# Designing a helical minibinder for an Arthrobacter VOC family protein

A glutamate projects from one of the target's helices, about a turn from an arginine, on a surface that mixes charged side chains with small nonpolar patches. The target is a VOC family protein from Arthrobacter, and the binder has 78 residues and two helices. Every structure and outcome here is a model's prediction, and none comes from an experiment.

Target sequence: MTSLSAAHIRIARPTRDMDAAIRFWVEGFGMTLEGRKPGETGTLEEIAFIGWPGGNWHLELVLDRQIVPAPSEEDLLVLYLEGPVEEDLLESIQNAGGRRVSARNPYWDEHGVTIIDPDGYVVVLSTRSWS

Starting binder: HKMSKKKKERKIKWLERRANVSYQTIEFLIELIPMRIAAYIKEGDKELIPLIKRDFKRLKEYIKVYKETIKELEELKQ

The predicted pose of the binder on its target:
């Protein structure tokens, strides 16, 4: 019996610059580049898979000549750390092209750090636990 | 001296990740470029020409990044 509550999560997103996006997630966050393939059809140029060994989620990034990333201000990826945002993590993320910003909702600043990725997507590193 | 052992270790880990990404990108481009050239020869799609040129430029750039990264790693580990 497959449980939806334990399902592995794929987050699929376009990118304007696959090299920059891979740098951000792998060099910045310490994730693993699990695969990178040329596109097989049409305007699709590249696909990349970035994840965590043994983890429960990964990213699928696509570079497509006709697709422009268009994140809204409320399209958030929130990572609940159950602890402080370590300074070495913030340094690696910013060195890898992340940009720390003030959150649109100040709640996120009270309990974490808000980062803009190279394509404008918002990632929140929350100090709280979900549970 | 201002760089702690812990700070030095973090920089080494960051450089190792950069080297790994650069190396994987080189491997990807070494595979991609011949595939695009073969597709151009087979089908004549002229839109592949600028992509192939871009890919060669990317390959040269990532080889430079890899070499610089390895050099910096060697200097930190001395």
């Amino acid at each position: 019996m497959t449980s939806l509550s334990a399902a592995h999560i794929r987050i699929a997103r376009p990118t304007r610059d696959m090299d920059a996006a891979i740098r951000f997630w792998v060099e910045g966050f310490g994730m693993t580049l699990e695969g990178r393939k040329p596109g097989e059809t049409g305007t699709l140029e590249e696909i990349a898979f970035i994840g965590w060994p043994g983890g429960n989620w990964h990213l699928e990034l696509v570079l497509d000549r006709q697709i422009v990333p268009a994140p809204s201000e409320e399209d958030l990826l929130v990572l609940y750390l159950e602890g402080p945002v370590e300074e070495d993590l913030l340094e690696s993320i910013q060195n890898a092209g992340g940009r720390r910003v003030s959150a649109r909702n100040p709640y996120w600043d009270e309990h974490g750090v808000t980062i803009i990725d190279p394509d404008g997507y918002v990632v929140v590193l929350s100090t709280r636990s979900w549970s | 001296h201002k760089m702690s052992k812990k700070k030095k270790e973090r920089k080494i880990k960051w450089l190792e990740r950069r080297a790994n990404v650069s190396y994987q990108t080189i491997e990807f481009l070494i595979e991609l470029i011949p595939m695009r050239i073969a597709a151009y020869i087979k089908e004549g799609d002229k839109e592949l020409i600028p992509l192939i040129k871009r890919d060669f430029k990317r390959l040269k750039e990532y080889i430079k990044v890899y070499k610089e990264t390895i050099k910096e790693l060697e200097e930190l580990k001395q």

## P to E at position 50

The binder's P50, in helix 2, makes no steady target contact. Is binding tighter or looser with glutamate?

Prediction: Neither, really. E50 also lacks steady contact, which may explain the indifference, although binder R17 loses a hydrogen bond to the backbone of target V26. The starting design stays.

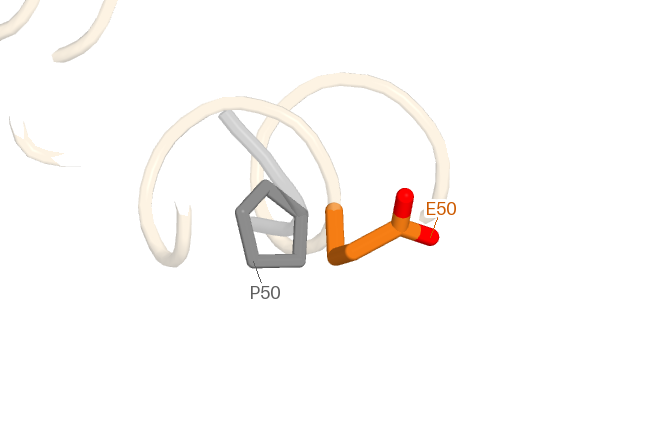
P to E at position 50, with the old side chain gray and the new one orange; target residues, blue in the close-ups, are too distant to appear here. The close-ups each come from a single predicted structure, whose polar contacts are dashed; the discussion ignores those that don't recur across predictions.

## R to Y at position 17, V to A at 21, L to Q at 32, E to V at 47

Binder R17 hydrogen-bonds to the backbone of target V26 and E27. Binder V21 rests on target I22 and V26, binder L32 on target P38, and binder E47 grazes target R65. How do these mutations affect the favourability of binding?

Prediction: It goes down. No reliable bound arrangement emerges, and no single mutation can be blamed. None is kept.

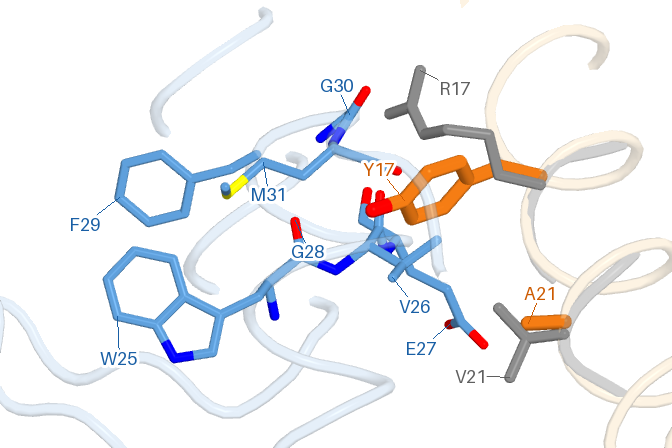
R to Y at position 17 and V to A at 21, laid onto the earlier pose near target V26, E27 and G30.

## R to H at position 10

Binder R10, in helix 1, lies against target D88. Which binds more tightly, the histidine variant or the best design so far?

Prediction: The variant, which is carried forward. H10 hydrogen-bonds to target S92 and the backbone of D88, suggesting that a compact polar ring suits this spot. Binder K7 gains a salt bridge to target D88, and binder W14 a hydrogen bond to the backbone of target E27.

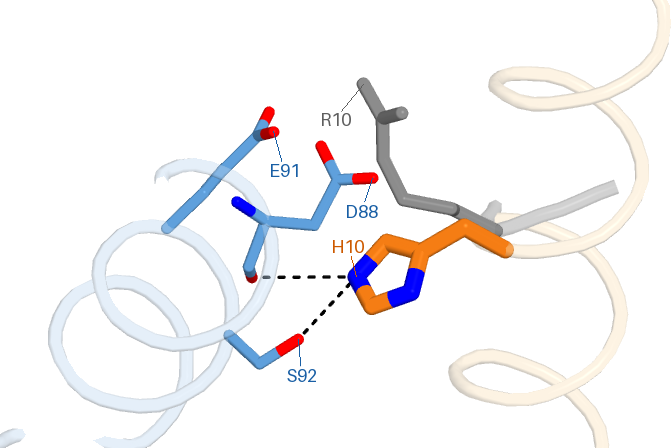
R to H at position 10, with target D88, E91 and S92.

## Y to F at position 62

Binder Y62, in helix 2, leans on target D19. With phenylalanine, is binding tightened or loosened?

Prediction: Tightened, by the look of it, and F62 is kept. The ring now touches target R23 as well as D19, so the hydroxyl seems dispensable. The gain comes despite losing the bonds that binder K7 and W14 have just acquired.

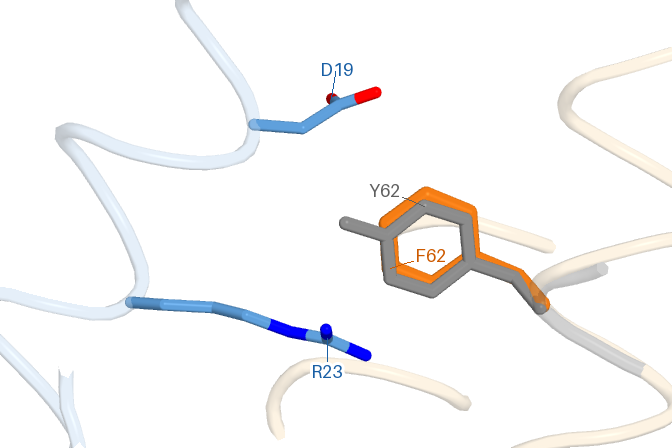
Y to F at position 62, with target D19 and R23.

## W to V at position 14, L to V at 32

In helix 1, binder W14 covers target S92 and N95, while binder L32 meets target P38. Would this variant lose grip?

Prediction: No, its grip would tighten, and both mutations stay. V14 only brushes target E27 and S92, and V32 still meets P38. Binder V21 picks up contact with target I22, while binder H10 loses its bond to target S92. These shifts do not clearly explain the gain.

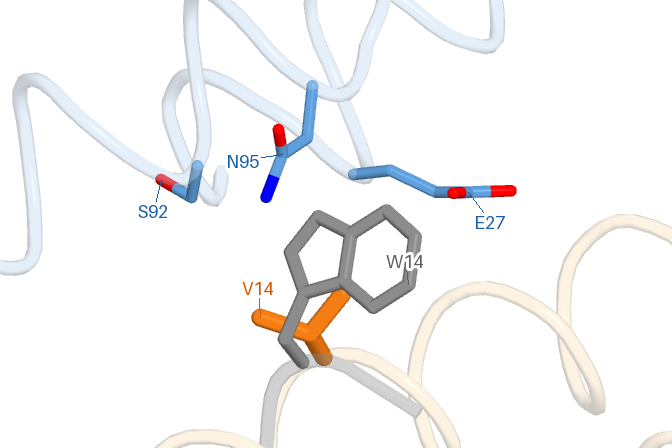
W to V at position 14, with target E27, S92 and N95.

## N to D at position 20, Y to E at 23, Q to K at 24, L to I at 51

Binder N20 and Y23 have no steady target partners. Binder Q24 touches target L33, and binder L51 touches target E45. Is binding tighter or looser after these mutations?

Prediction: Tighter, and all four are carried forward. K24 adds a hydrogen bond to the backbone of target L33, and I51 reaches target R65 as well as E45. D20 and E23 of the binder remain unpartnered. Either new contact may help, but neither is tested alone.

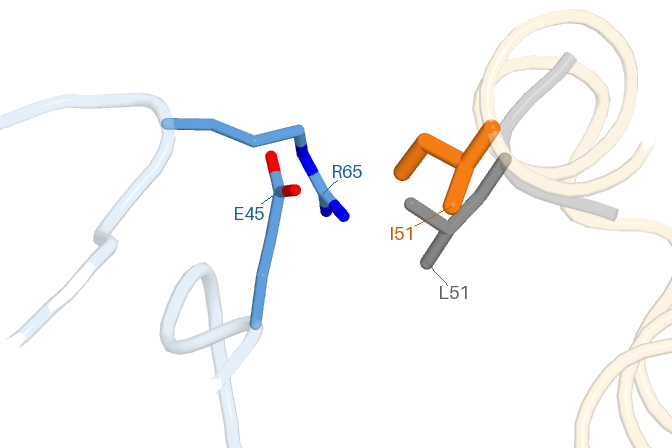
L to I at position 51, with target E45 and R65.

## R to P at position 36

The binder's R36, in helix 1, hydrogen-bonds to the backbone of target E45. What does proline do to the favourability of binding?

Prediction: It falls sharply, with no dependable pose, so R36 stays. Proline cannot donate that hydrogen bond and may also distort the helix.

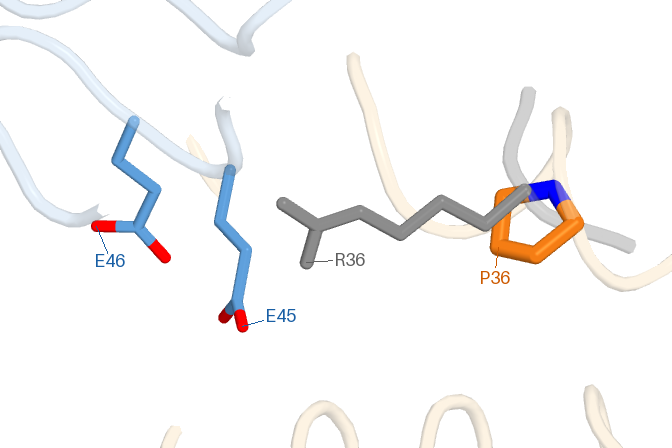
R to P at position 36, laid onto the earlier pose beside target E45 and E46.

## H to L at position 10

Binder H10 sits against target D88 and hydrogen-bonds to its backbone. Which binds more tightly, the leucine variant or the best design so far?

Prediction: The best design so far, which keeps H10. Leucine still touches D88 without the hydrogen bond, and binder R17 loses hold of target E27. Neither arginine nor leucine makes histidine's backbone bond, a likely reason for its advantage.

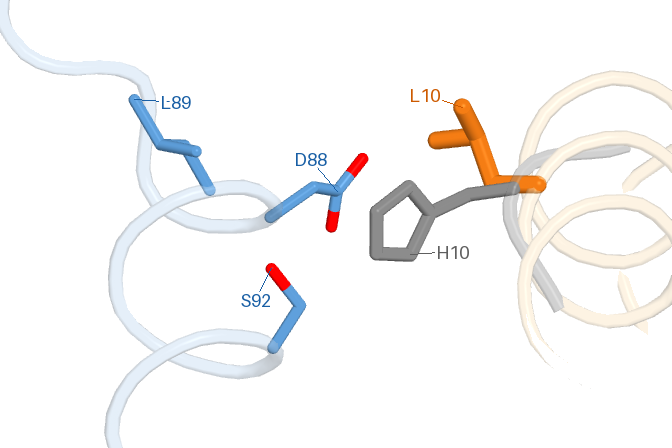
H to L at position 10, with target D88, L89 and S92.

## V to H at position 21, E to R at 61, E to Q at 72

Binder V21 sits on target I22 and V26, while binder E61 and E72, in helix 2, make no steady contact. Do these mutations tighten or loosen binding?

Prediction: They appear to tighten it, and all three are kept. H21 spreads across target I22, R23, V26 and E27, hydrogen-bonding to E27. R61 forms a salt bridge with target D19, and Q72 stays unengaged. Broader packing and better charge matching are both plausible contributors.

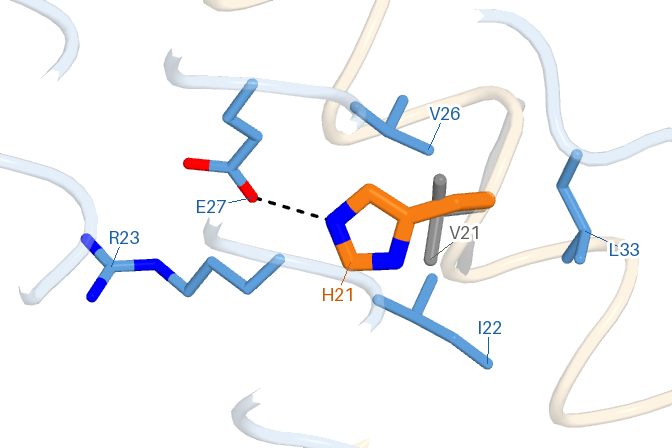
V to H at position 21, with target I22, R23, V26, E27 and L33.

## K to A at position 13

Binder K13, in helix 1, has no steady target partner. Would an alanine variant lose grip?

Prediction: No, its grip stays about the same, and the mutation is not adopted. A13 is equally unengaged, so the position probably matters little, though binder R17 regains its bond to the backbone of target V26.

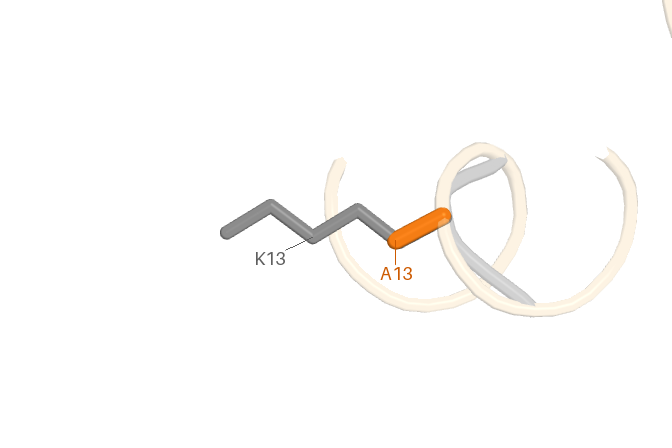
K to A at position 13, with no target residue close enough to draw.

## I to A at position 51, R to Q at 58, R to Y at 61

Along helix 2, binder I51 contacts target E45 and R65. Binder R58 forms salt bridges with target D19 and E46, despite lying near target R36, and binder R61 also pairs with D19. Is binding tighter or looser afterwards?

Prediction: Much looser, with no credible pose, so the mutations are dropped. Removing positive charge opposite an acidic patch is a likely cause, though the smaller residue at 51 may contribute.

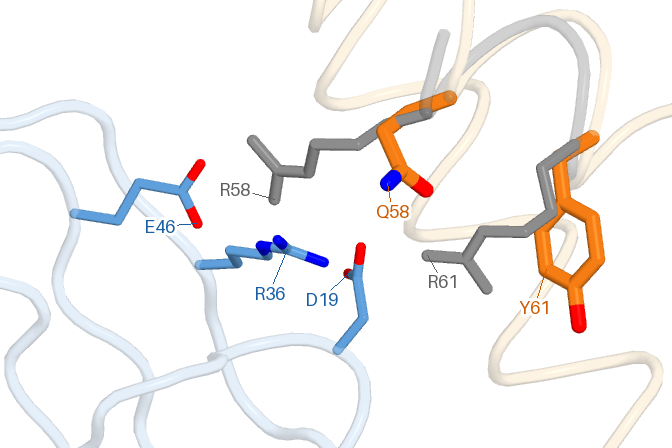
R to Q at position 58 and R to Y at 61, with target D19, R36 and E46.

## R to K at position 18

Binder R18, in helix 1, lies along target E27 and forms a salt bridge with it, close to the like charge of target R23. How does lysine affect the favourability of binding?

Prediction: It drops steeply, and R18 stays. K18 touches E27 without a salt bridge, and binder H21 loses its packing against target V26 and E27. Positive charge alone seems insufficient, perhaps because arginine's longer reach and flat, branched tip are needed.

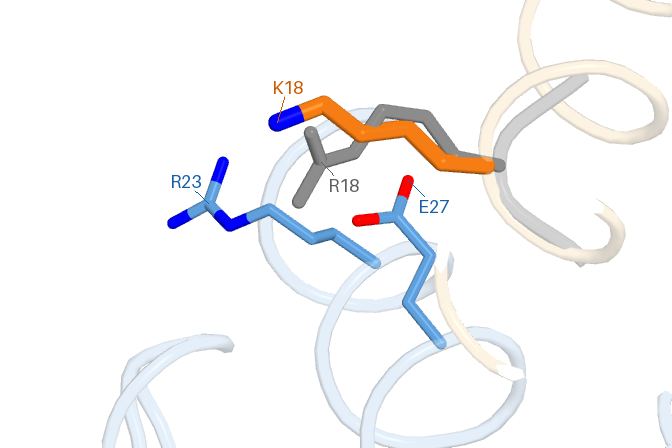
R to K at position 18, with target R23 and E27.

## K to V at position 7

Binder K7, early in helix 1, now forms a salt bridge with target E91. Which binds more tightly, the valine variant or the best design so far?

Prediction: Neither; they look equivalent, and K7 remains. V7 has no steady contact, suggesting that this outlying salt bridge adds little.

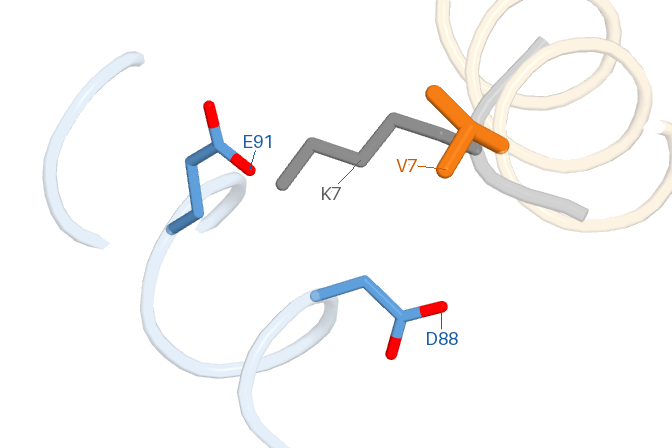
K to V at position 7, with target D88 and E91.

## R to N at position 18

Binder R18 makes its salt bridge to target E27. With asparagine, is binding tightened or loosened?

Prediction: Greatly loosened, by the look of it, so the mutation is rejected. N18 touches and hydrogen-bonds to E27, while binder R17 stops packing there. A neutral hydrogen bond apparently cannot replace the charge pair.

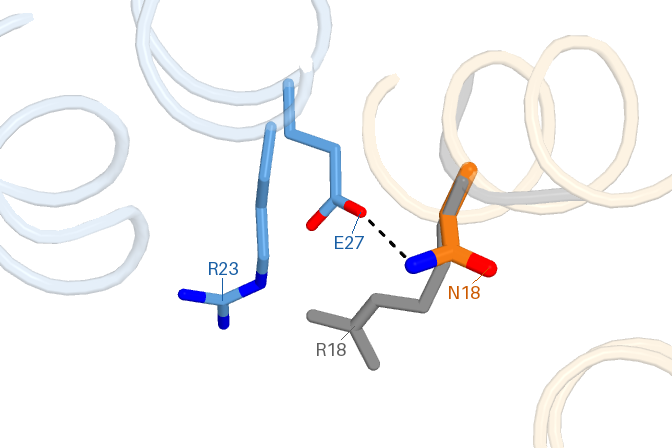
R to N at position 18, with target R23 and E27.

## R to V at position 18, E to D at 47

Binder R18 pairs with target E27, and binder E47 now forms a salt bridge with target R65. Would this variant lose grip?

Prediction: Yes, its grip would loosen greatly, and neither mutation is kept. V18 merely rests on E27, and the shorter D47 hardly reaches R65. Binder R17 and H21 shift their packing too. The earlier substitutions at 18 suggest that losing arginine could suffice, leaving the cost of D47 unknown.

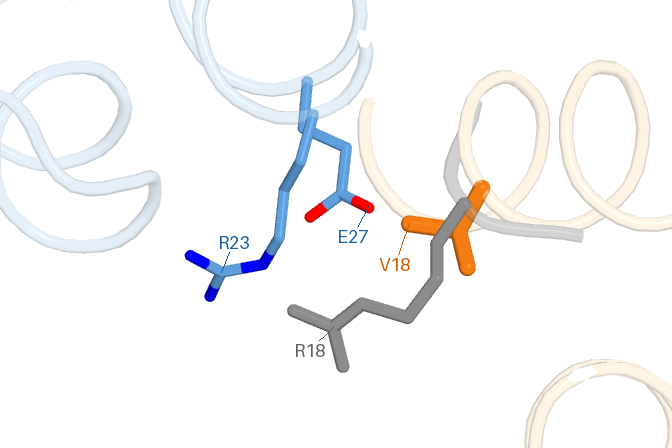
R to V at position 18, with target R23 and E27.

## R to Q at position 18, F to L at 28, R to F at 36, I to V at 51

Binder R18 engages target E27, and binder F28 lies across target R36, K37, P38 and E46. Binder R36 bonds to the backbone of target E45, while binder I51 touches target E45 and R65. Is binding tighter or looser with these mutations?

Prediction: Far looser, and all are discarded. No trustworthy pose is found. Losing R18 is a likely factor, but the individual effects cannot be separated.

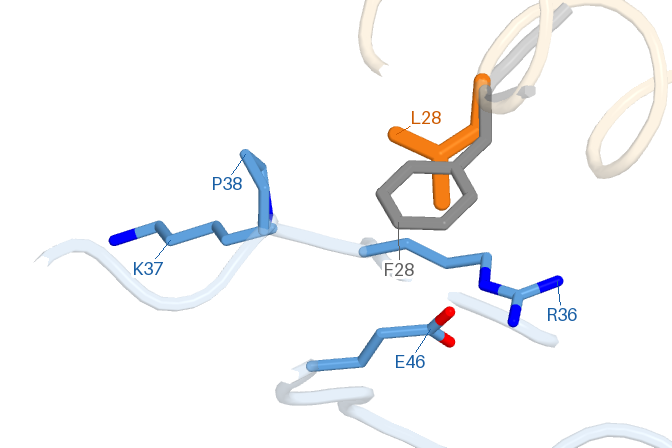
F to L at position 28, laid onto the earlier pose among target R36, K37, P38 and E46.

## R to L at position 18, K to Q at 24, R to A at 58, F to Y at 62

Binder R18 pairs with target E27, and binder K24 bonds to the backbone of target L33. Binder R58 bridges target D19 and E46, and binder F62 rests on D19. How is the favourability of binding affected?

Prediction: It goes far down, without a convincing pose, and nothing is carried forward. The lost arginine salt bridges probably matter, although the variant also reverses mutations from earlier improvements.

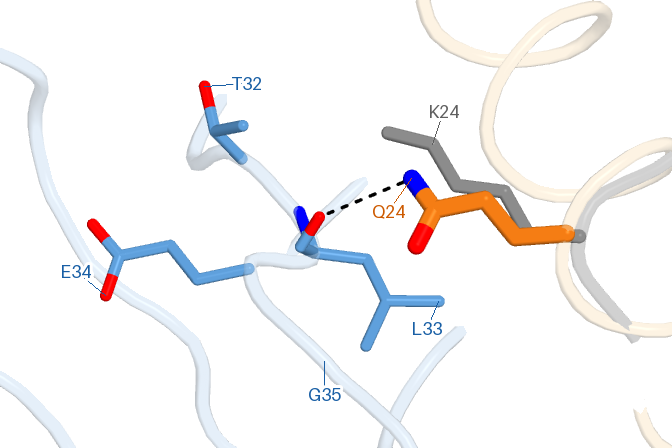
K to Q at position 24, with target T32, L33, E34 and G35.

## What this target wants from a binder

The best design overall is the one that introduces H21, R61 and Q72. Its modelled interface is confident, and it is predicted to bind far better than the start.

Final binder: HKMSKKKKEHKIKVLERRADHSEKTIEFLIEVIPMRIAAYIKEGDKELIPIIKRDFKRLKRFIKVYKETIKQLEELKQ

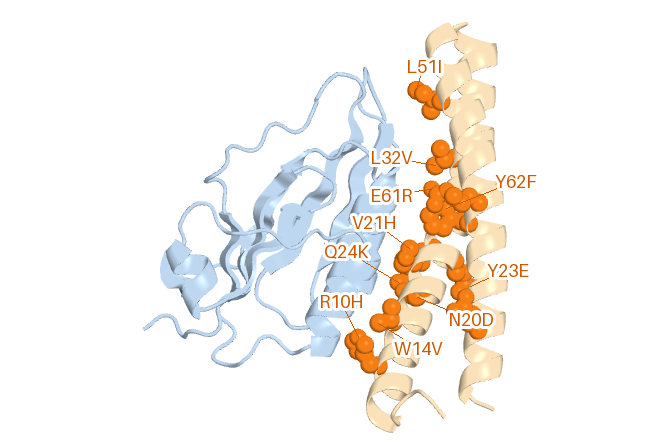
The final complex, with the target pale blue, the binder pale orange and side chains that differ from the start as orange spheres.

The predictions most clearly favor arginine at binder position 18, paired with target E27 and flanked by binder R17 and H21. Single mutations also support histidine at 10, bonding to the backbone of target D88, phenylalanine over tyrosine at 62, and arginine over proline at 36.

Other preferences rest on modelled contacts and combined mutations. On helix 2, arginines at 54, 58 and 61 match the target's acidic E45, E46 and D19, while binder E47 and I51 meet target R65. On helix 1, binder K24 and T25 hydrogen-bond to target L33 and R36, and the nonpolar F28, V32 and M35 gather around target P38.

Binder positions 7, 13 and 50 tolerate the substitutions tried. The predictions argue against replacing R18, even with lysine, putting proline at 36, or stripping positive charge from the face of helix 2 that meets the target.